Mutating a minibinder against a head decoration protein

The target is a head decoration protein from a viral metagenome: MSNTLYARTTLGNIADLTTPSSTQKYVLGEQVLAYDSDNKVIAKYEYVKSHGTLGINIPYVIVASSTAGSEVITAAPFTLAAPGLRVCVPQVAFTSGYYGFVLIQGIGDAIMTAETYAVGDHLQVLNAGVAMVVDGSTGSTTYSVNTCAICKEAGTTAVAKSIYLIDRQAVCAAS

The starting binder has 81 residues: SARRFTDEELRELRRALQKAEPEYAEYLDGPIENFRQLTIADTAEYFRGALANAKRNGRPPPPFDPIIALLEEMRRREERQ

Modelled complex:
């Protein structure tokens, strides 16, 4: 099979990375590679339809629906739910039902839990969580399969901090 | 119980979170909207889970004891209704 190539990672307008819209402009689940010149790395974003209001820098799951004849990629509040949890972190807020891109891999900002977190700490999201929680510590020989991000900026307060989001399936930790 | 927050209870929770962590105020709109979509029980479980996780990792606990106490009081209001 031969394809006429379309650059599915080419945005018609670069502002779409930061501007959710009530109108669907891309295919749900479409991924875009963006160069972050400040960190000199590639970041990966995925096009979603929000299930509800999305808070900036709050980790969410991407849920793929297989409703008959359609599939919808949404971001929803973290819950202990069916297997296949994929973590994303909106870098901008979404109005409920809006379409836009969310960070799925690379460097971005995420809200941290008010605990001590250090550069290199493994981060997870707990059931019903609204922030990253330290999963393990640098130098620990005990790690969890729940890790979805790595801490890039140390602190102790519940504010947005730099993280490296890992594009992997995360298992939501029970309380 | 599957009880969700009233608007007044969300205002109480916001105030408690701001008091526990003043720098959090800038970031609370998103979390409060998430909690509106969840039950009080699930929300309490999150804060308890964060404390338990810090203990498991040998780290100082986050300042969530007042938050958990408030959430448990809210659940007791449910029992009186």
């Amino acid at each position: 099979m031969s394809n006429t190539l379309y650059a599915r990672t080419t945005l018609g307008n670069i502002a779409d990375l930061t501007t959710p819209s009530s109108t669907q402009k891309y295919v749900l689940g479409e991924q875009v590679l963006a160069y972050d010149s400040d960190n000199k790395v590639i970041a990966k974003y995925e096009y979603v339809k929000s299930h509800g209001t999305l808070g900036i820098n709050i980790p969410y799951v991407i849920v793929a629906s297989s409703t008959a004849g359609s599939e919808v990629i949404t971001a929803a509040p973290f819950t202990l739910a069916a297997p296949g949890l994929r973590v994303c972190v909106p870098q901008v807020a979404f109005t409920s039902g809006y379409y836009g891109f969310v960070l799925i891999q690379g460097i971005g900002d995420a809200i941290m839990t008010a605990e001590t977190y250090a550069v290199g700490d493994h981060l997870q999201v707990l059931n019903a969580g609204v922030a990253m929680v330290v999963d393990g510590s640098t130098g620990s020989t005990t790690y969890s399969v729940n890790t979805c991000a790595i801490c890039k900026e140390a602190g102790t307060t519940a504010v947005a901090k730099s993280i490296y989001l890992i594009d992997r399936q995360a298992v939501c930790a029970a309380s | 119980s599957a009880r969700r927050f009233t608007d007044e209870e969300l205002r109480e929770l916001r105030r408690a979170l701001q008091k526990a962590e003043p720098e959090y105020a800038e970031y609370l709109d998103g979390p409060i909207e998430n909690f509106r979509q969840l039950t009080i029980a699930d929300t309490a479980e999150y804060f308890r889970g964060a404390l338990a996780n810090a203990k498991r990792n040998g780290r100082p606990p986050p300042p969530f004891d007042p938050i958990i106490a408030l959430l448990e009081e809210m659940r007791r209001r449910e029992e009186r209704q």

The site is mostly loops, with a few strand residues. Binder helix 2 lies across target I58, Y60, I111 and V130, and the loop before it meets target T157 and A158. Helix 3 covers the target's L126–V134 stretch, and binder R59 forms a salt bridge with target D121. All structures and mutation effects here are computed rather than measured. Each mutant is built on the best design so far, which I call the baseline.

Against the target, P31→I/L38→F is predicted to perform far worse than the starting design. Originally, binder P31 rests on target I58 and V130, and binder L38 on target A128. The mutant has no reliable placement. A phenyl ring may be too bulky beside that target loop, though neither mutation is tested alone.

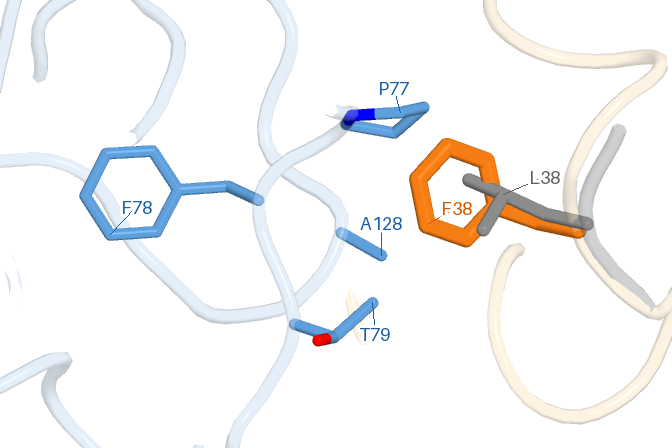
L38→F overlaid on the earlier pose near target P77, F78 and A128, with the old side chain gray, the new one orange and target residues blue. The close-ups each come from a single predicted structure, whose polar contacts are dashed; the text goes by what most predictions agree on, which may be fewer bonds.

E21→H/Y27→Q/N34→T is likely an improvement, and it becomes the baseline. In helix 2, T34 keeps asparagine's hydrogen bond to target Y60 and contact with V130, and adds target P77. Threonine's hydroxyl and methyl plausibly suit this partly polar, partly greasy spot. The other two mutations shed contacts: Q27 keeps target V159 but leaves I111 and A160, while H21 leaves target T157 and only grazes A114 and A158. Elsewhere, binder Q37 gains target G52, and binder E23 loses its hydrogen bond to target T157. The credit belongs to the set.

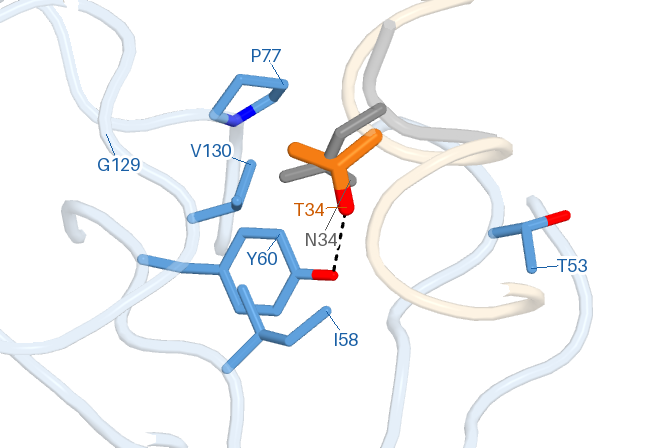
N34→T among target Y60, P77 and V130.

With Q37→K/R59→E included, the binder is expected to underperform the baseline badly. Q37 had touched target G52 and P77 and hydrogen-bonded to the T53 backbone, while R59 lay against target V134. No dependable complex emerges. Losing arginine's reach and placing a negative charge near target D121 is one possible cause.

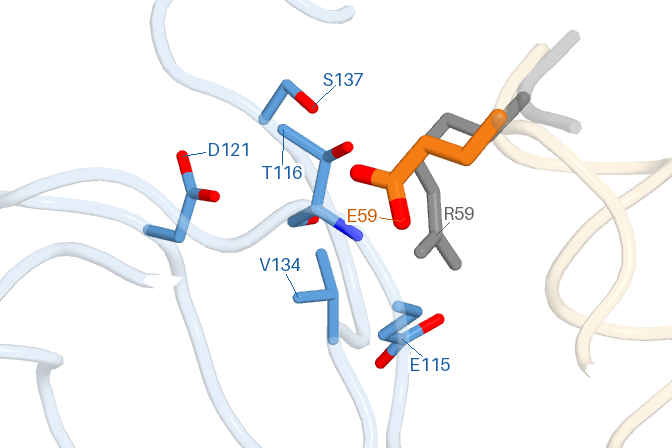
R59→E overlaid on the baseline pose near target T116, D121 and V134.

Next to the baseline, R3→K/Q37→E/L38→F is modelled to bind far worse. R3 has no lasting contact with the target, whereas Q37 and L38 both lean on target P77. The new contacts are uncertain, but a second poor result containing F38 adds to the suspicion that leucine's shape matters there.

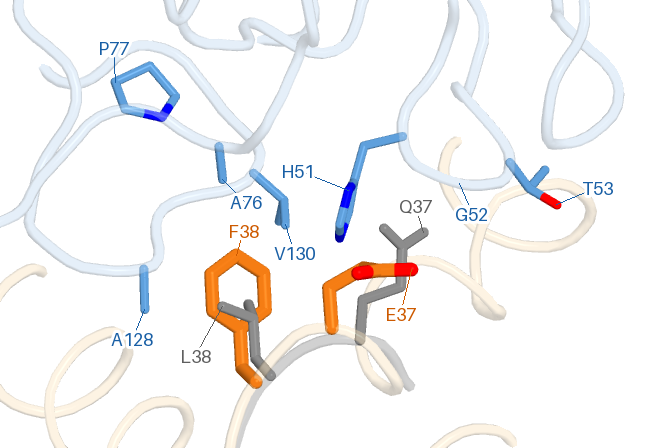
L38→F and Q37→E beside target G52, P77 and A128.

E23→D/G49→L/N57→K appears to impair predicted binding. The shorter D23 keeps target T157 but loses V159, and L49 in helix 3 merely brushes target L126 and N127. K57 replaces glancing contacts with packing on target D135 and G136 and a hydrogen bond to the D135 backbone, while binder E45 loses its bond to target N127. A new hydrogen bond evidently need not mean a net gain.

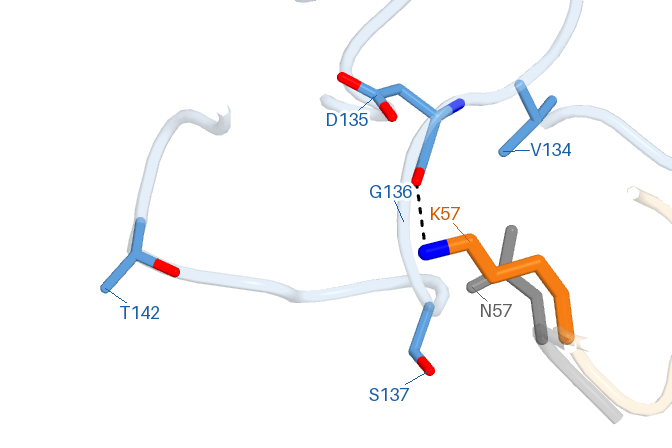
Binder N57→K beside target V134, D135 and G136.

Engineered into the baseline, F35→L/R59→Y/P62→V greatly loosens predicted binding. F35 had pressed on target V130 and R59 on target V134, with P62 just skimming target A114. The mutant cannot be placed with confidence. A smaller side chain at 35, the missing arginine or a floppier loop without proline could each contribute.

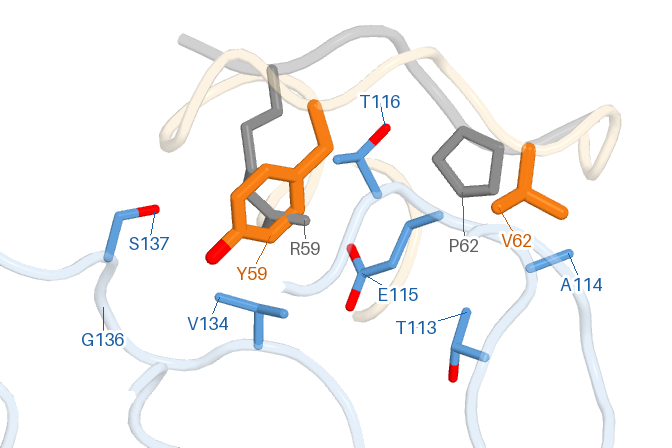
R59→Y and P62→V overlaid on the baseline pose near target A114, T116 and V134.

Q27→L/P62→E performs far worse than the baseline in the prediction. Q27 had rested on target V159, and P62 hardly reached target A114. Such light contacts do not explain so large a drop, and there is no trustworthy mutant pose to inspect.

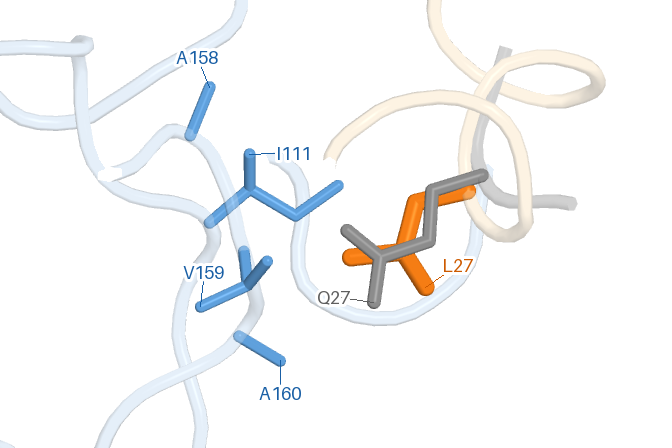
Q27→L near target I111, V159 and A160.

Q27→M/G30→F/N53→P is likely a major setback. Binder N53 had hydrogen-bonded to target Q124 and the V134 backbone while lying on V133, and G30 sat close to target G55 and I58. No clear binding mode survives. Proline cannot make those bonds and tends to break helices, so damage to helix 3 is a reasonable guess, although F30 could also crowd the surface.

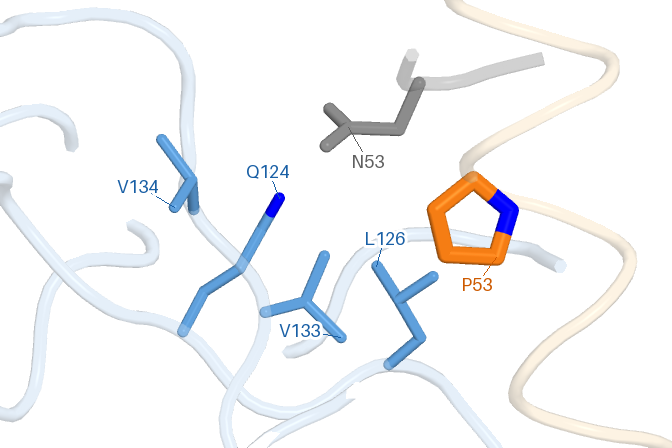
N53→P facing target Q124, V133 and V134.

As long as it carries P31→L/E33→Y/Q37→I, the binder is expected to fall far short of the baseline. These helix 2 positions had covered target I58, V130, T53, G52 and P77, yet none of the replacements holds a steady contact. The binder shifts, and its unchanged T34, L38 and E45 lose their respective links to target Y60, P77 and N127. Changes on one helix can thus disturb contacts well beyond it.

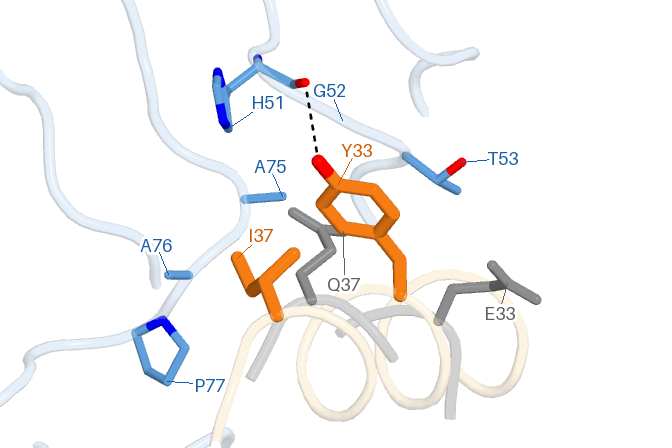
Q37→I and E33→Y near target G52, T53 and P77.

Compared with the baseline, E23→N/D42→N is computed to bind much worse. N23 retains target T157 but drops V159, while position 42 in helix 3 goes from grazing target N127 and A128 to grazing only A128. The contacts change too little to explain this. Both mutations remove a negative charge, so electrostatics may be involved.

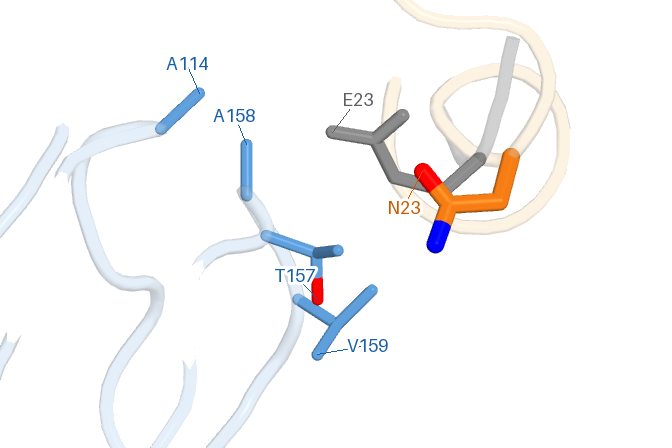
E23→N beside target T157, A158 and V159.

E23→I/D42→K/E45→Y appears to impair modelled binding severely. E23 had lain along target T157 and V159, D42 was near target N127, and E45 hydrogen-bonded to that same residue. The mutant finds no convincing position. Once more a set that strips acidic residues fares poorly, though shape changes here along with charge.

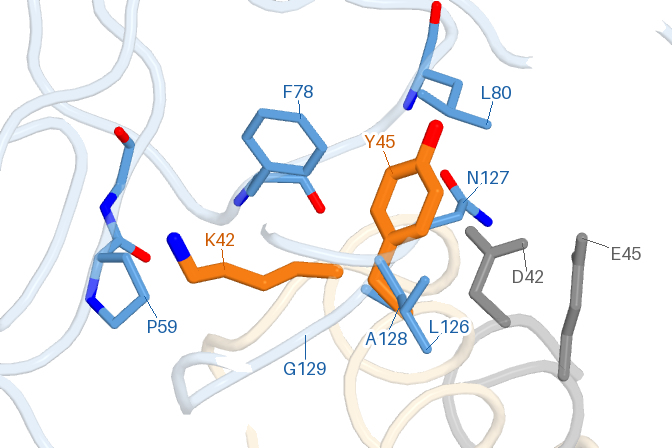
E45→Y and D42→K overlaid on the baseline pose near target L126, N127 and A128.

Built into the baseline, E23→H/D42→S/Y46→S sharply weakens predicted binding. Y46 in helix 3 had spread over target L126, A128, G129 and V130 and hydrogen-bonded to T113. The new pose is unresolved, but serine could hardly cover that much loop. Since E23 and D42 also change, the tyrosine's share is unknown.

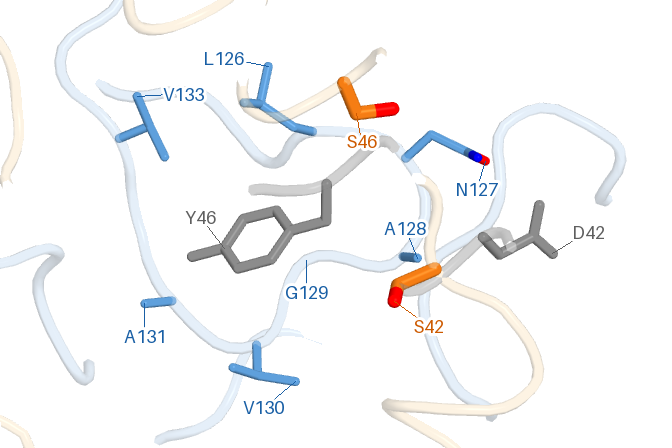
Y46→S and D42→S overlaid on the baseline pose along target L126–A131.

Against the target, Y24→L/P31→I/Q37→E is predicted to outperform the baseline, and all three mutations are carried forward. Where Y24 touched only target A158, L24 also reaches target I111 and V159. I31 keeps target I58 and V130 and likewise adds I111, so the two aliphatic side chains seem to close around one hydrophobic patch. E37 keeps only target P77. Binder Q27 now meets target I56 and hydrogen-bonds to target N57, and binder E23 regains its bond to target T157, although binder E45 loses its bond to target N127. Both I31 and E37 previously fared badly alongside F38, which further implicates that phenylalanine.

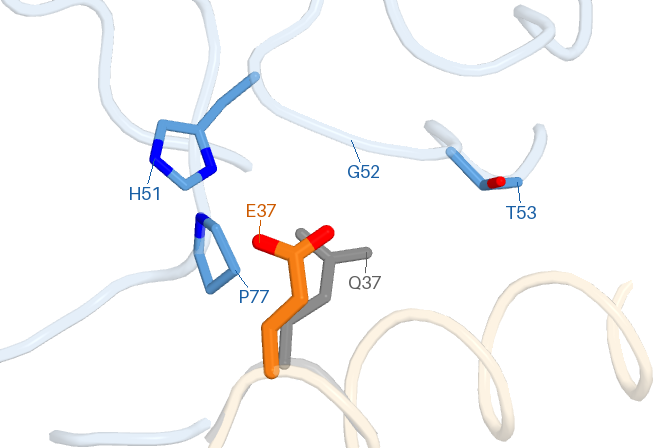
Q37→E near target G52, T53 and P77.

E26→D/E37→R/R59→S is likely a large step back. In the new baseline, E26 touches target I56 and E37 touches target P77. R59 pairs with target D121, lies on V134 and hydrogen-bonds to the T116 and G136 backbones. The mutant yields no credible complex. Serine lacks the length and charge for that network, a plausible cause, though the other mutations may also hurt.

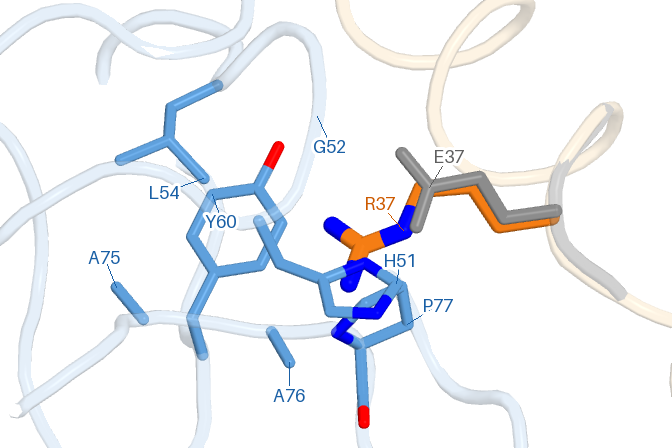
E37→R overlaid on the baseline pose near target H51, G52 and P77.

With Q27→K/L38→V/A54→Y in place, the binder is expected to trail the baseline by a wide margin. Q27 had fitted against target I56, N57 and I111, L38 spanned target P77 and A128, and A54 scarcely met target E115. Without a firm pose, I can only suggest that lysine poorly replaces the amide bonded to target N57, or that valine lacks leucine's reach.

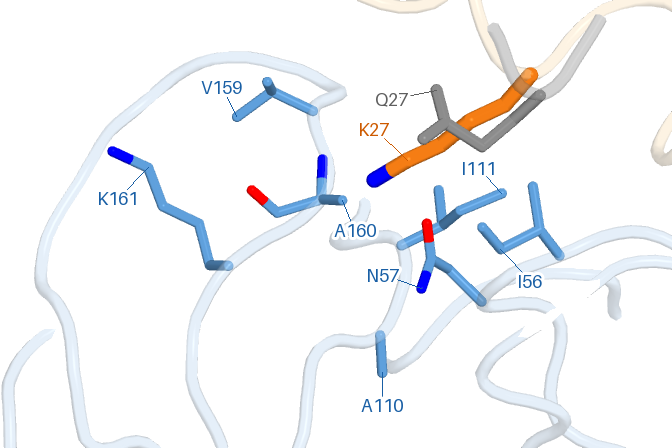
Q27→K overlaid on the baseline pose near target I56, N57 and I111.

Next to the baseline, P60→T/E78→A is predicted to bind better, and both mutations are kept. P60 had no persistent contact, whereas T60 lightly touches target A114, E115 and T116. Position 78 in helix 4 stays off the interface. Binder Y46 picks up target V130, and binder P62 takes over from P63 on target A114, but hydrogen bonds from binder E23 to target T157 and binder N53 to target Q124 disappear. Removing a proline may let the loop settle, though the contacts give no clear explanation.

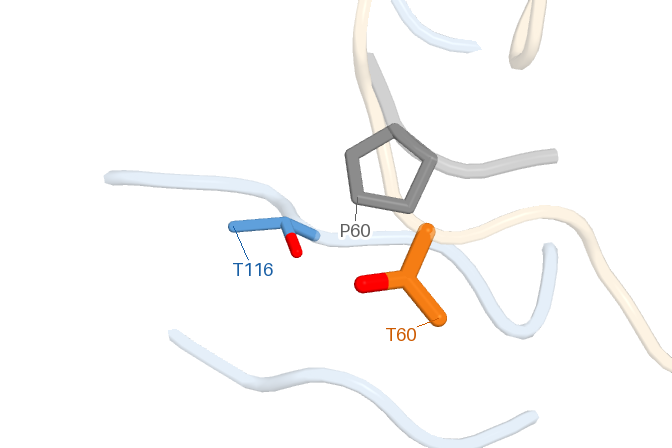
P60→T beside target T116.

Q18→L/K19→A appears to have essentially no effect on predicted binding, so the baseline stands. Neither helix 1 position engages the target steadily before or after, which fits the neutral result.

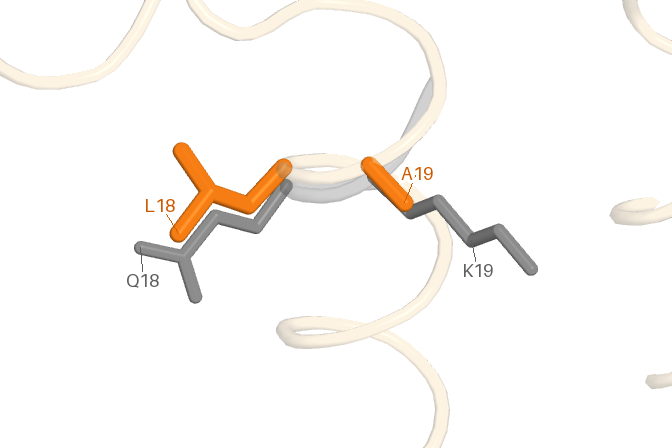
Q18→L and K19→A, with no target residue close enough to draw.

The best design combines E21→H/Y24→L/Y27→Q/P31→I/N34→T/Q37→E/P60→T/E78→A. Its interface is confidently modelled, and it is predicted to bind far better than the start.

Its sequence is: SARRFTDEELRELRRALQKAHPELAEQLDGIIETFRELTIADTAEYFRGALANAKRNGRTPPPFDPIIALLEEMRRRAERQ

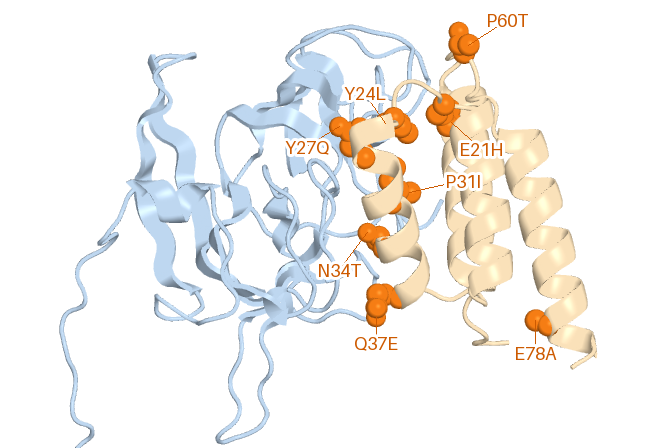
The final complex, with the target pale blue, the binder pale orange and side chains that differ from the start as orange spheres.

For this target, the predictions favor aliphatic side chains at binder positions 24 and 31, gathered around target I111, with I31 extending to target I58 and V130. Beside them they favor neutral hydrogen-bonding residues: glutamine at 27 for target N57 and threonine at 34 for target Y60. Threonine at 60 with alanine at 78 also helps, for less obvious reasons. All of these preferences come from grouped mutations.

The rest of the modelled interface relies on retained residues: aromatic F35 and Y46 over the target's L126–V130 loop, L38 between target P77 and A128, the N53 amide at the target's V134 backbone, and the long, positive R59 at target D121. The predictions argue against combinations that replace these, remove the acidic E23 and D42, swap out P62 or put proline into helix 3.